Design review of a minibinder against a bacterial DUF4160 domain-containing protein

The binder covers a patch on a bacterial DUF4160 domain-containing protein where a helical stretch lies beside a loop and a strand. Phenylalanines sit at the centre of this surface, with basic side chains toward one end of the helical stretch and glutamates toward the other. All structures and effects on binding described here come from a structure prediction model, and none was measured in the laboratory.

Target sequence: MQKSGLCYEKFVTNEMPMPTVLLLLGWRLFFYANEGSEPIHIHCRKGDMECKFWLNTQSFDIEEAFSFNVTRAEKRVIRKIIFEHFEYIEKQWELFQGGRNEKTRR

Starting design, 87 residues: DENIEDNITILVDLYFGKYSESTKKRRLRRVARLAGKNVKKIIDLARKEVEKKYKKASKKEKKETAGNAKKFEEYLKAAEELAKELQ

Predicted structure:
């Protein structure tokens, strides 16, 4: 319980418009609440830097949707964070959005 | 390029991370698929990065991961063998 308090803002409920998934090395990884129809992805922000990556869950890969003001060094950092926490991001996406999408699949 | 660096990150994380066998398998398939002719280079760099990261790890993390070397080498060998099959 005490150690998990360090990560409160990282593990937010779907009740927030931009729930934080993870906070590491100044990067905030989050979802927007109104994107339930899109494929799995993660938004990332650090200061003026912003980027979005699609996650390909079957191939264990990411694809950059866009980036703004992200330096090359920081892009390496955020890609490392995403790959190191890939399965956690997948699980958080499923908890946040996956129940509705799973009902529509056959 | 970034595939090389991503693959190194993914392999290094297999030493320190705690994953199910299915998760490890998915990670290894990705490494093998995207490594191409670079698979031996990626493996060598991953070993070096594990050694560097281990030296800097806390005493607790060192204790928890000291025994992972044998399994890690098995994963590296599996990635190399799978890369051969995909070529």
């Amino acid at each position: 319980m005490q150690k998990s308090g360090l990560c409160y803002e990282k593990f937010v409920t779907n009740e927030m418009p931009m729930p934080t998934v993870l906070l590491l090395l100044g990067w905030r990884l989050f979802f927007y609440a109104n994107e339930g129809s899109e494929p799995i992805h993660i938004h990332c922000r650090k200061g003026d830097m912003e980027c979005k990556f699609w996650l390909n869950t079957q191939s264990f890969d990411i694809e950059e949707a866009f980036s703004f003001n992200v330096t090359r060094a920081e892009k390496r950092v955020i890609r490392k964070i995403i790959f190191e926490h890939f399965e956690y991001i997948e699980k958080q996406w499923e908890l946040f959005q996956g129940g509705r999408n799973e009902k529509t699949r056959r | 390029d970034e595939n090389i660096e991503d693959n190194i990150t993914i392999l290094v994380d297999l030493y320190f991370g705690k994953y199910s066998e299915s998760t490890k398998k998915r990670r290894l398939r990705r490494v093998a698929r995207l490594a191409g002719k670079n698979v031996k280079k990626i493996i060598d760099l991953a070993r070096k990065e594990v050694e560097k990261k281990y030296k800097k790890a806390s005493k607790k993390e060192k204790k928890e991961t000291a025994g992972n070397a044998k399994k890690f080498e098995e994963y590296l060998k599996a990635a190399e063998e799978l890369a051969k099959e995909l070529q």

The binder's first helix runs past target R76, R79, K80, F83 and E84. Its second helix faces target T57, S59, F60, D61, E87 and E90, and also reaches F83. Each mutant carries a single edit to the binder and is compared with the template, meaning the best design so far, which at first is the starting design.

The first mutant, Y19Q, ranks about level with the template and is not kept. Binder Y19, in the loop between the first two helices, hydrogen bonds to the backbone of target E84 and rests against E87. Glutamine only grazes E87, so the tyrosine's contacts seem to add little in this setting.

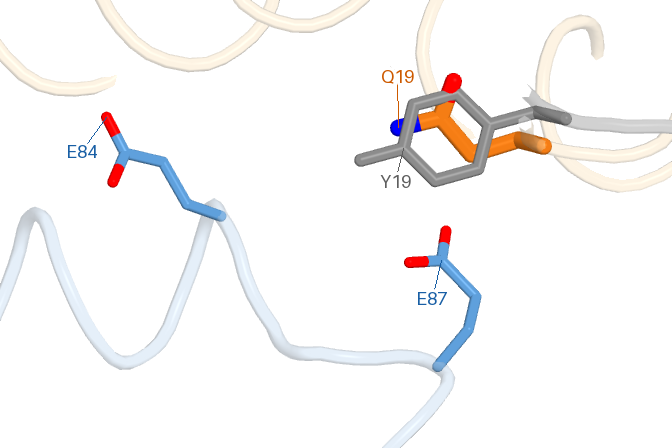
Y19Q beside target E84 and E87, with the old side chain in gray, the new one in orange and target residues in blue. Dashes in these pictures mark polar contacts in a single prediction; a bond that most other predictions lack is treated as absent in the text.

D6I, in the first helix, sends computed binding sharply down. The aspartate forms a salt bridge with target R79 and lies against F83, whereas the isoleucine mutant cannot be placed on the target with confidence. A hydrophobic side chain might suit F83, but it offers the arginine no partner, which is the likely cost. D6 stays.

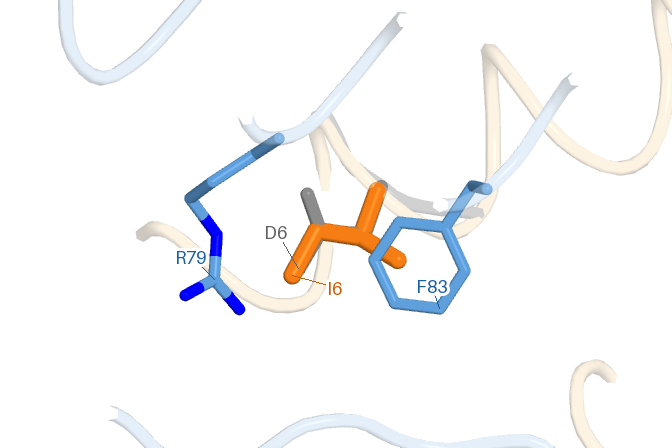
D6I laid onto the template's pose, with target R79 and F83.

With T23N, in the second helix, the design ranks far higher. Threonine and asparagine both sit against target E87, so the contacts do not explain the gain. One possibility is that threonine's branched beta carbon fits this spot poorly. The T23N mutant becomes the template.

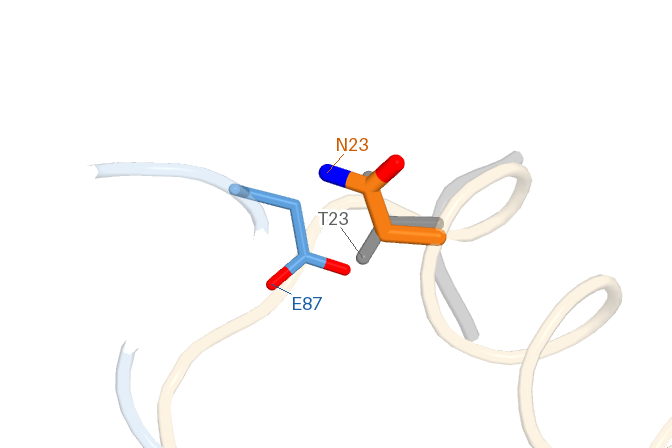
T23N next to target E87.

D13N takes computed binding up. In the first helix, the aspartate holds a negative charge close to target E84. Asparagine, nearly the same shape but neutral, keeps the contact and probably relieves the repulsion. Elsewhere, binder R27 gains a hydrogen bond to the E84 backbone, and binder E5 loses its packing against target R76. The template now carries T23N+D13N.

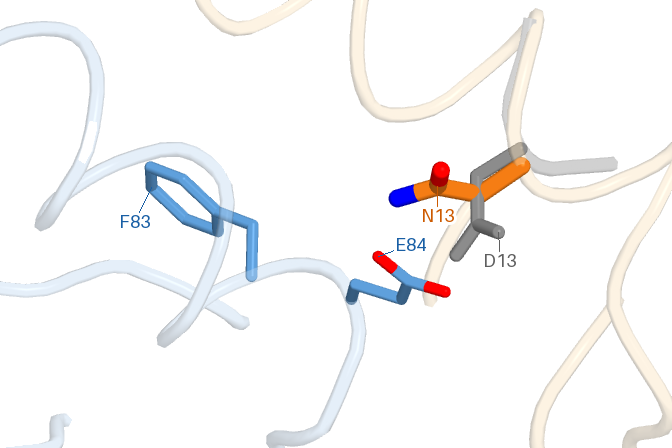
D13N with target F83 and E84.

E5N ranks far lower and is dropped. By this point binder E5, in the first helix, only brushes target R76, yet replacing it leaves no reliable pose. So faint a contact does not account for the loss. Longer-range attraction to the target's basic residues may matter, as may glutamate's greater tendency to form a helix.

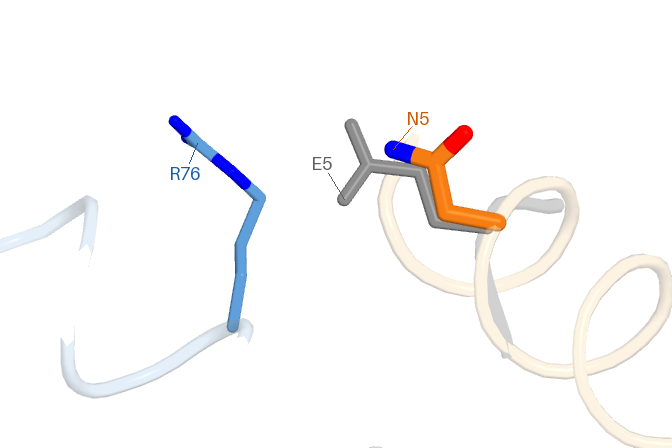
E5N overlaid on the template's pose, near target R76.

T9W leaves computed binding essentially unchanged. This first-helix position leans on target K80 whether it holds threonine or tryptophan, and the much larger ring finds no further partner. There appears to be room for bulk here but no reward for it, so the template keeps T9.

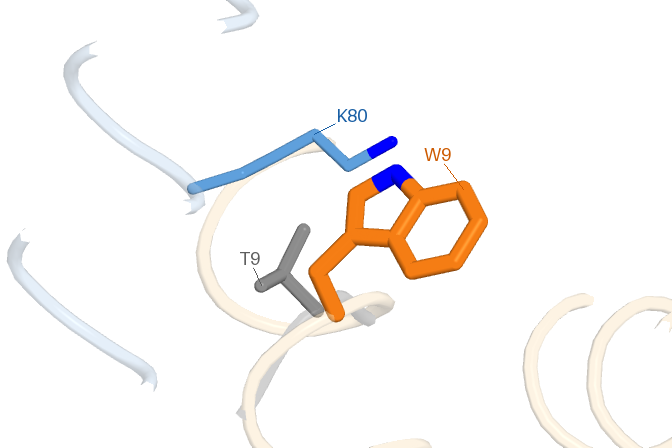
T9W alongside target K80.

Computed binding goes down steeply with R26F. From the second helix, the arginine hydrogen bonds to the backbone of target T57, lies against F60 and F86, and forms salt bridges with E87 and E90. Phenylalanine retains only the F60 contact. The pose shifts, binder Y19 and N23 come away from target E87, and Y19 loses its bond to the E84 backbone. A ring apparently replaces only part of the arginine's packing and none of its polar work, and R26 stays.

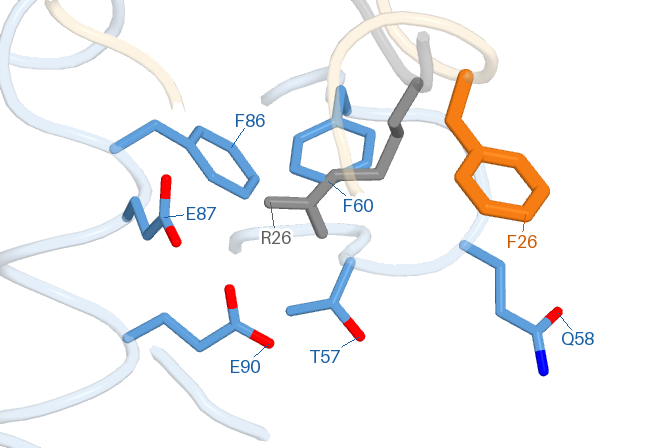
R26F among target T57, Q58, F60, F86, E87 and E90.

The mutant R33L ranks far below the template and is set aside. Binder R33, further along the second helix, donates a hydrogen bond to the backbone of target S59. Leucine's side chain cannot do this, and the model finds no convincing placement for the mutant. The bond may pin this end of the helix to the target's loop.

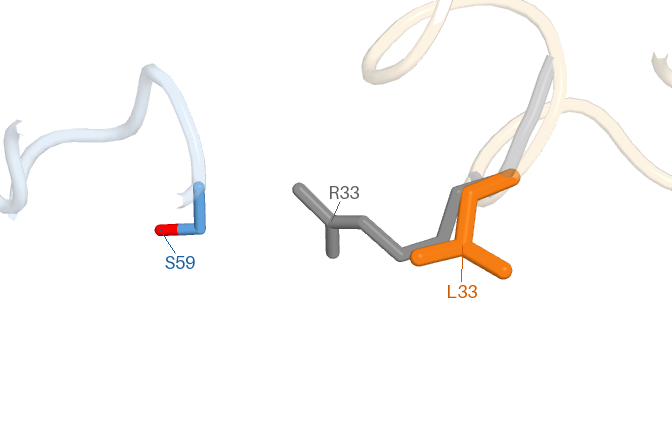
R33L laid onto the template's pose, with target S59.

For D6Q, computed binding goes far down. Glutamine still touches target F83, but the salt bridge to R79 becomes a neutral hydrogen bond. Binder E2 also loses its packing on target R79, as does binder T9 on target K80. Removing the like charge near target D61 evidently does not compensate. Read with D6I, this suggests that a short, acidic side chain holds the first helix in place, and D6 is retained.

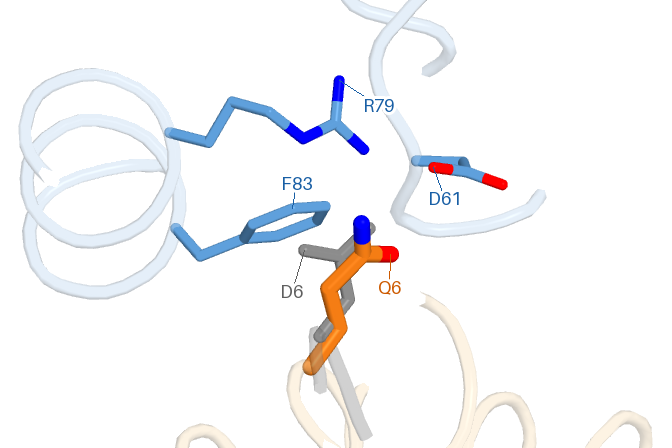
D6Q with target D61, R79 and F83.

R27M ranks lower and is not carried forward. In the second helix, R27 rests on target F60, hydrogen bonds to the backbone at F83 and E84, and pairs with the charge of E87. Methionine keeps just the F60 contact. Binder S20 picks up hydrogen bonding to target E87 and binder N23 reaches F60, but binder R26 lets go of target T57 and F60, and binder R30 of target F83. The new contacts seem to repay only part of the loss.

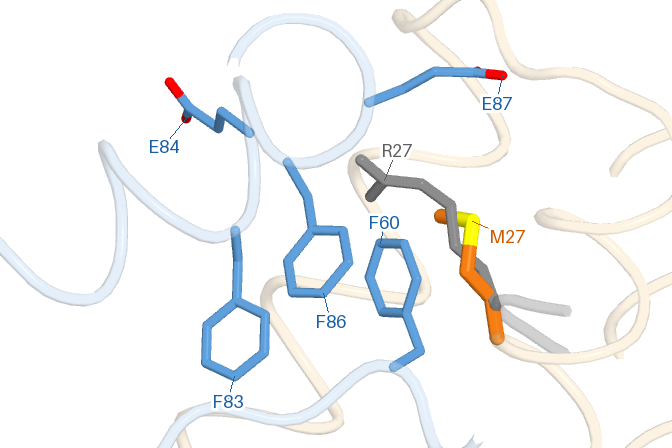
R27M surrounded by target F60, F83, E84, F86 and E87.

N23S makes no real difference to the ranking, so N23 remains. Serine sits against target E87 as asparagine does and adds a hydrogen bond to it, with no evident benefit. Both are small polar residues without a beta branch, which fits the idea that threonine's shape is the drawback at this position.

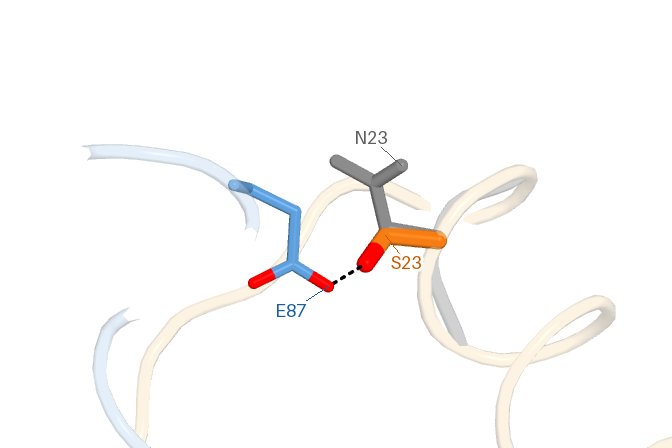
N23S next to target E87.

Computed binding holds steady with K53R. The position lies in the binder's third helix, where neither lysine nor arginine makes a lasting contact with the target. Little change is expected from a swap that preserves charge outside the contact surface, and the template keeps K53.

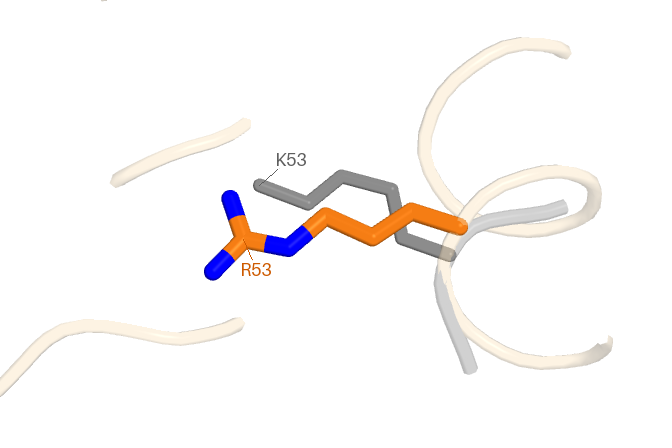
K53R, with no target residue near enough to be drawn.

R26Y ranks far lower, and the mutant has no dependable pose. Tyrosine has a hydroxyl that phenylalanine lacks, but it is still uncharged and cannot reproduce the arginine's salt bridges to target E87 and E90. The two aromatic edits together suggest that this site needs positive charge on a long, flexible chain. R26 is kept.

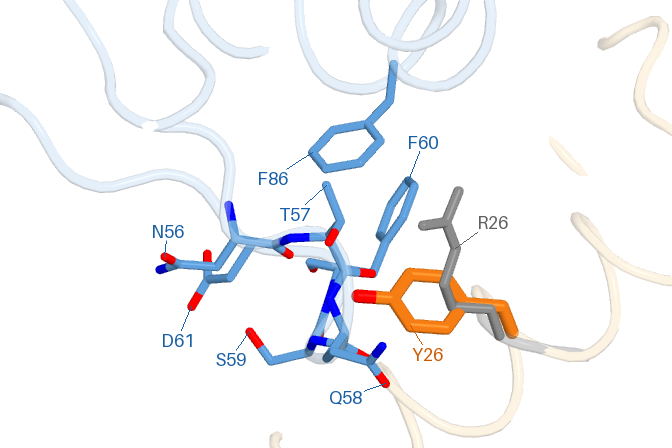
R26Y overlaid on the template's pose, with target N56 through D61 and F86.

E2Q, near the start of the first helix, ranks about the same as the template and is not adopted. Glutamine continues to lie against target R79 but gives up the glutamate's salt bridge. Set beside D6Q, this implies that the acids facing R79 are unequal, with the charge on binder D6 mattering much more.

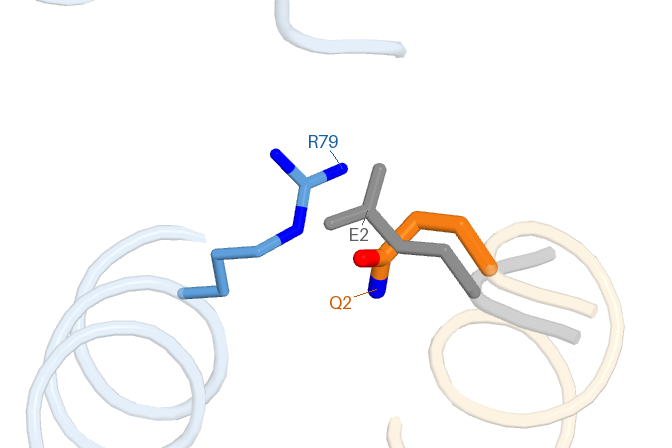
E2Q beside target R79.

With N13R, computed binding goes down. An arginine might be expected to pair with target E84, but it only rests against it, as asparagine does. Binder Y19 and R27 lose their hydrogen bonds to the E84 backbone, and binder K53 ends up near the like charge of target K80, although binder T9 gains contact with E84. The longer side chain probably disturbs its neighbours, and the small, neutral N13 stays.

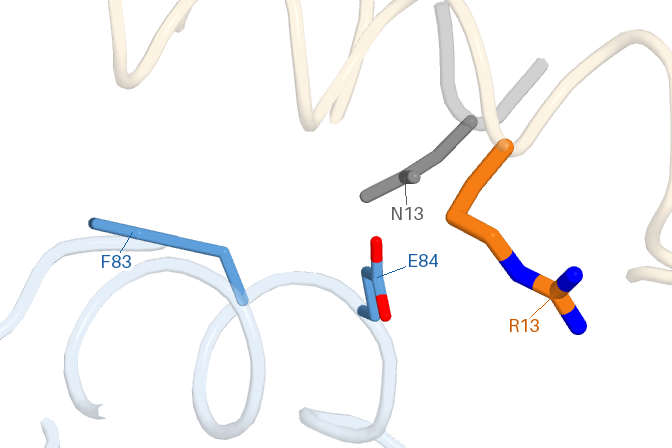
N13R with target F83 and E84.

The R27Y mutant ranks far lower and is discarded. Tyrosine lies against target F60 and F83, but lacks the arginine's backbone hydrogen bonds and its salt bridge to E87. Binder S20 gains a hydrogen bond to target E87, while binder E2 loses its packing on target R79 and binder Y19 its bond to the E84 backbone. As with methionine, nonpolar contact seems a poor substitute for arginine's polar bonds.

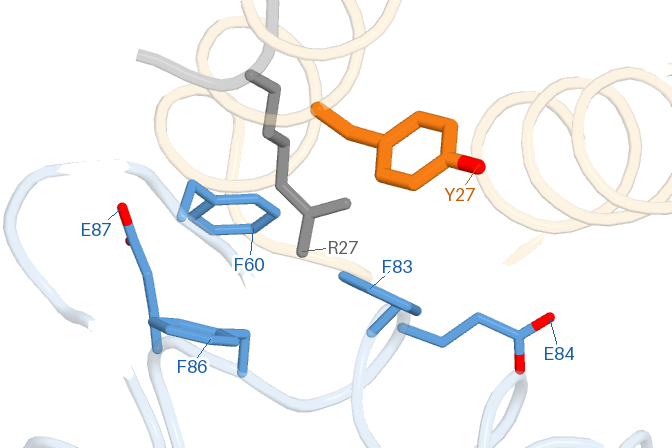
R27Y among target F60, F83, E84, F86 and E87.

R33H brings computed binding down by a wide margin. The template's hydrogen bond to the backbone of target S59 gives way to a complex too uncertain to interpret. Histidine can donate a hydrogen bond, but like leucine it is shorter than arginine, and it is mostly uncharged. Reach, charge or both may therefore be needed, and R33 remains.

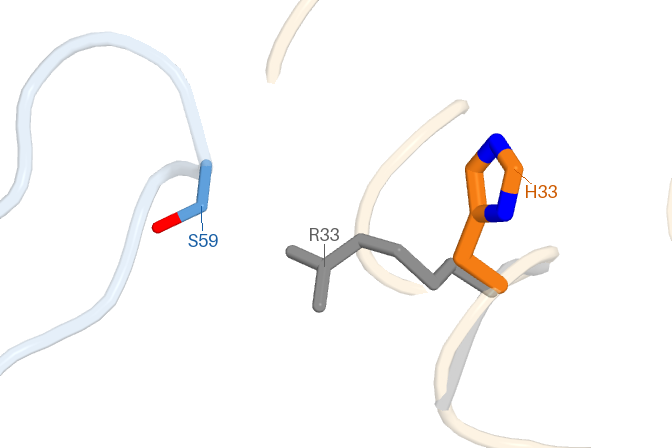
R33H laid onto the template's pose, near target S59.

Under R30N the design ranks far lower, and the edit is not kept. Binder R30, in the second helix, lies across target F60 and F83, hydrogen bonds to the F60 backbone and forms a salt bridge with D61. Asparagine preserves the backbone bond and touches S59 and D61, but loses the aromatic contacts and the salt bridge. Binder K18 gains a salt bridge to target E84, while binder Y19, N23 and R27 lose contacts with target E84, E87 and F83, respectively. The backbone bond alone appears insufficient.

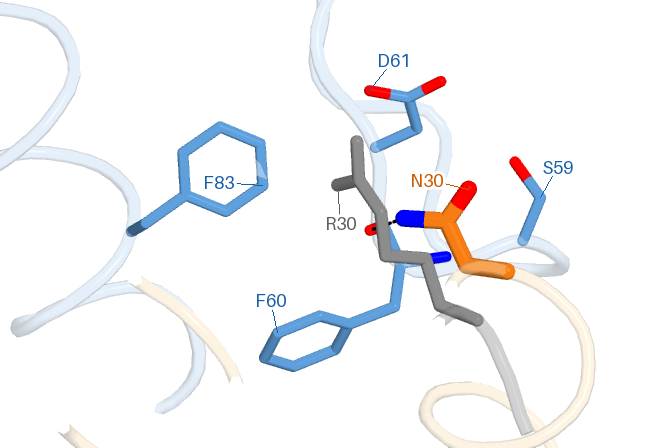
R30N with target S59, F60, D61 and F83.

R30E drives computed binding far down. Glutamate makes none of the arginine's contacts and scarcely reaches target S59. The binder shifts, and its E2, Y19 and R26 lose contacts with target R79, E84 and F60, respectively. Repulsion from target D61 plausibly contributes, though the result with neutral asparagine suggests that losing the arginine is costly in itself. R30 stays.

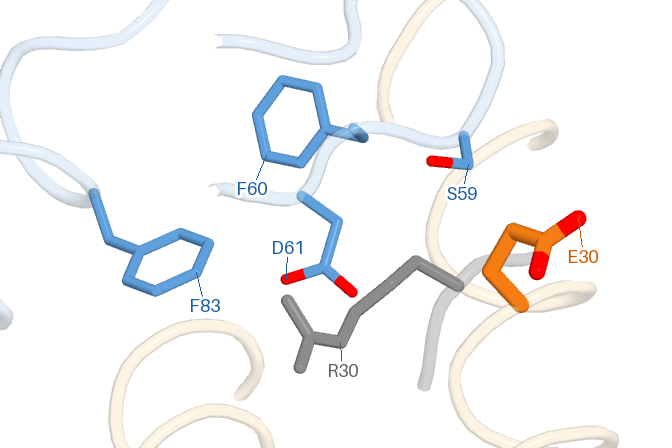
R30E with target S59, F60, D61 and F83.

The best design overall is the starting sequence with D13N+T23N. It ranks far higher than the start, and its interface is predicted with confidence.

Final design: DENIEDNITILVNLYFGKYSESNKKRRLRRVARLAGKNVKKIIDLARKEVEKKYKKASKKEKKETAGNAKKFEEYLKAAEELAKELQ

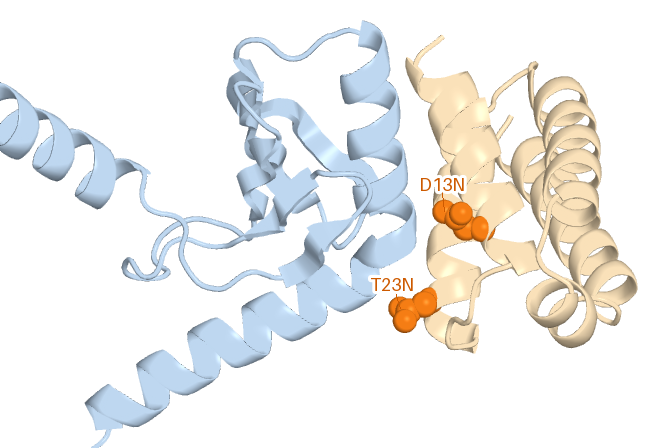
The whole final complex, with the target in pale blue, the binder in pale orange and the side chains changed by D13N+T23N as orange spheres.

Against this target, the predictions favor a row of arginines along the binder's second helix. R26, R27 and R30 each combine contact with target F60, hydrogen bonding to the target's backbone and charge pairing among target D61, E87 and E90, while R33 reaches the backbone of target S59. Every replacement tried at these positions lowers computed binding, including the aromatic and aliphatic ones that the target's phenylalanines might seem to invite.

On the first helix, the predictions favor aspartate at binder position 6, paired with target R79, and glutamate over asparagine at position 5, for reasons the contacts leave open. Facing the target's glutamates, small neutral polar residues do best: asparagine at binder position 13, and asparagine or serine at 23. Binder positions 2, 9, 19 and 53 each tolerate the one substitution tried, without predicted gain. The choices to avoid are aspartate or arginine at 13, threonine at 23, removing the acid at 5 or 6, and trading any of the interface arginines for a side chain that lacks its reach and positive charge.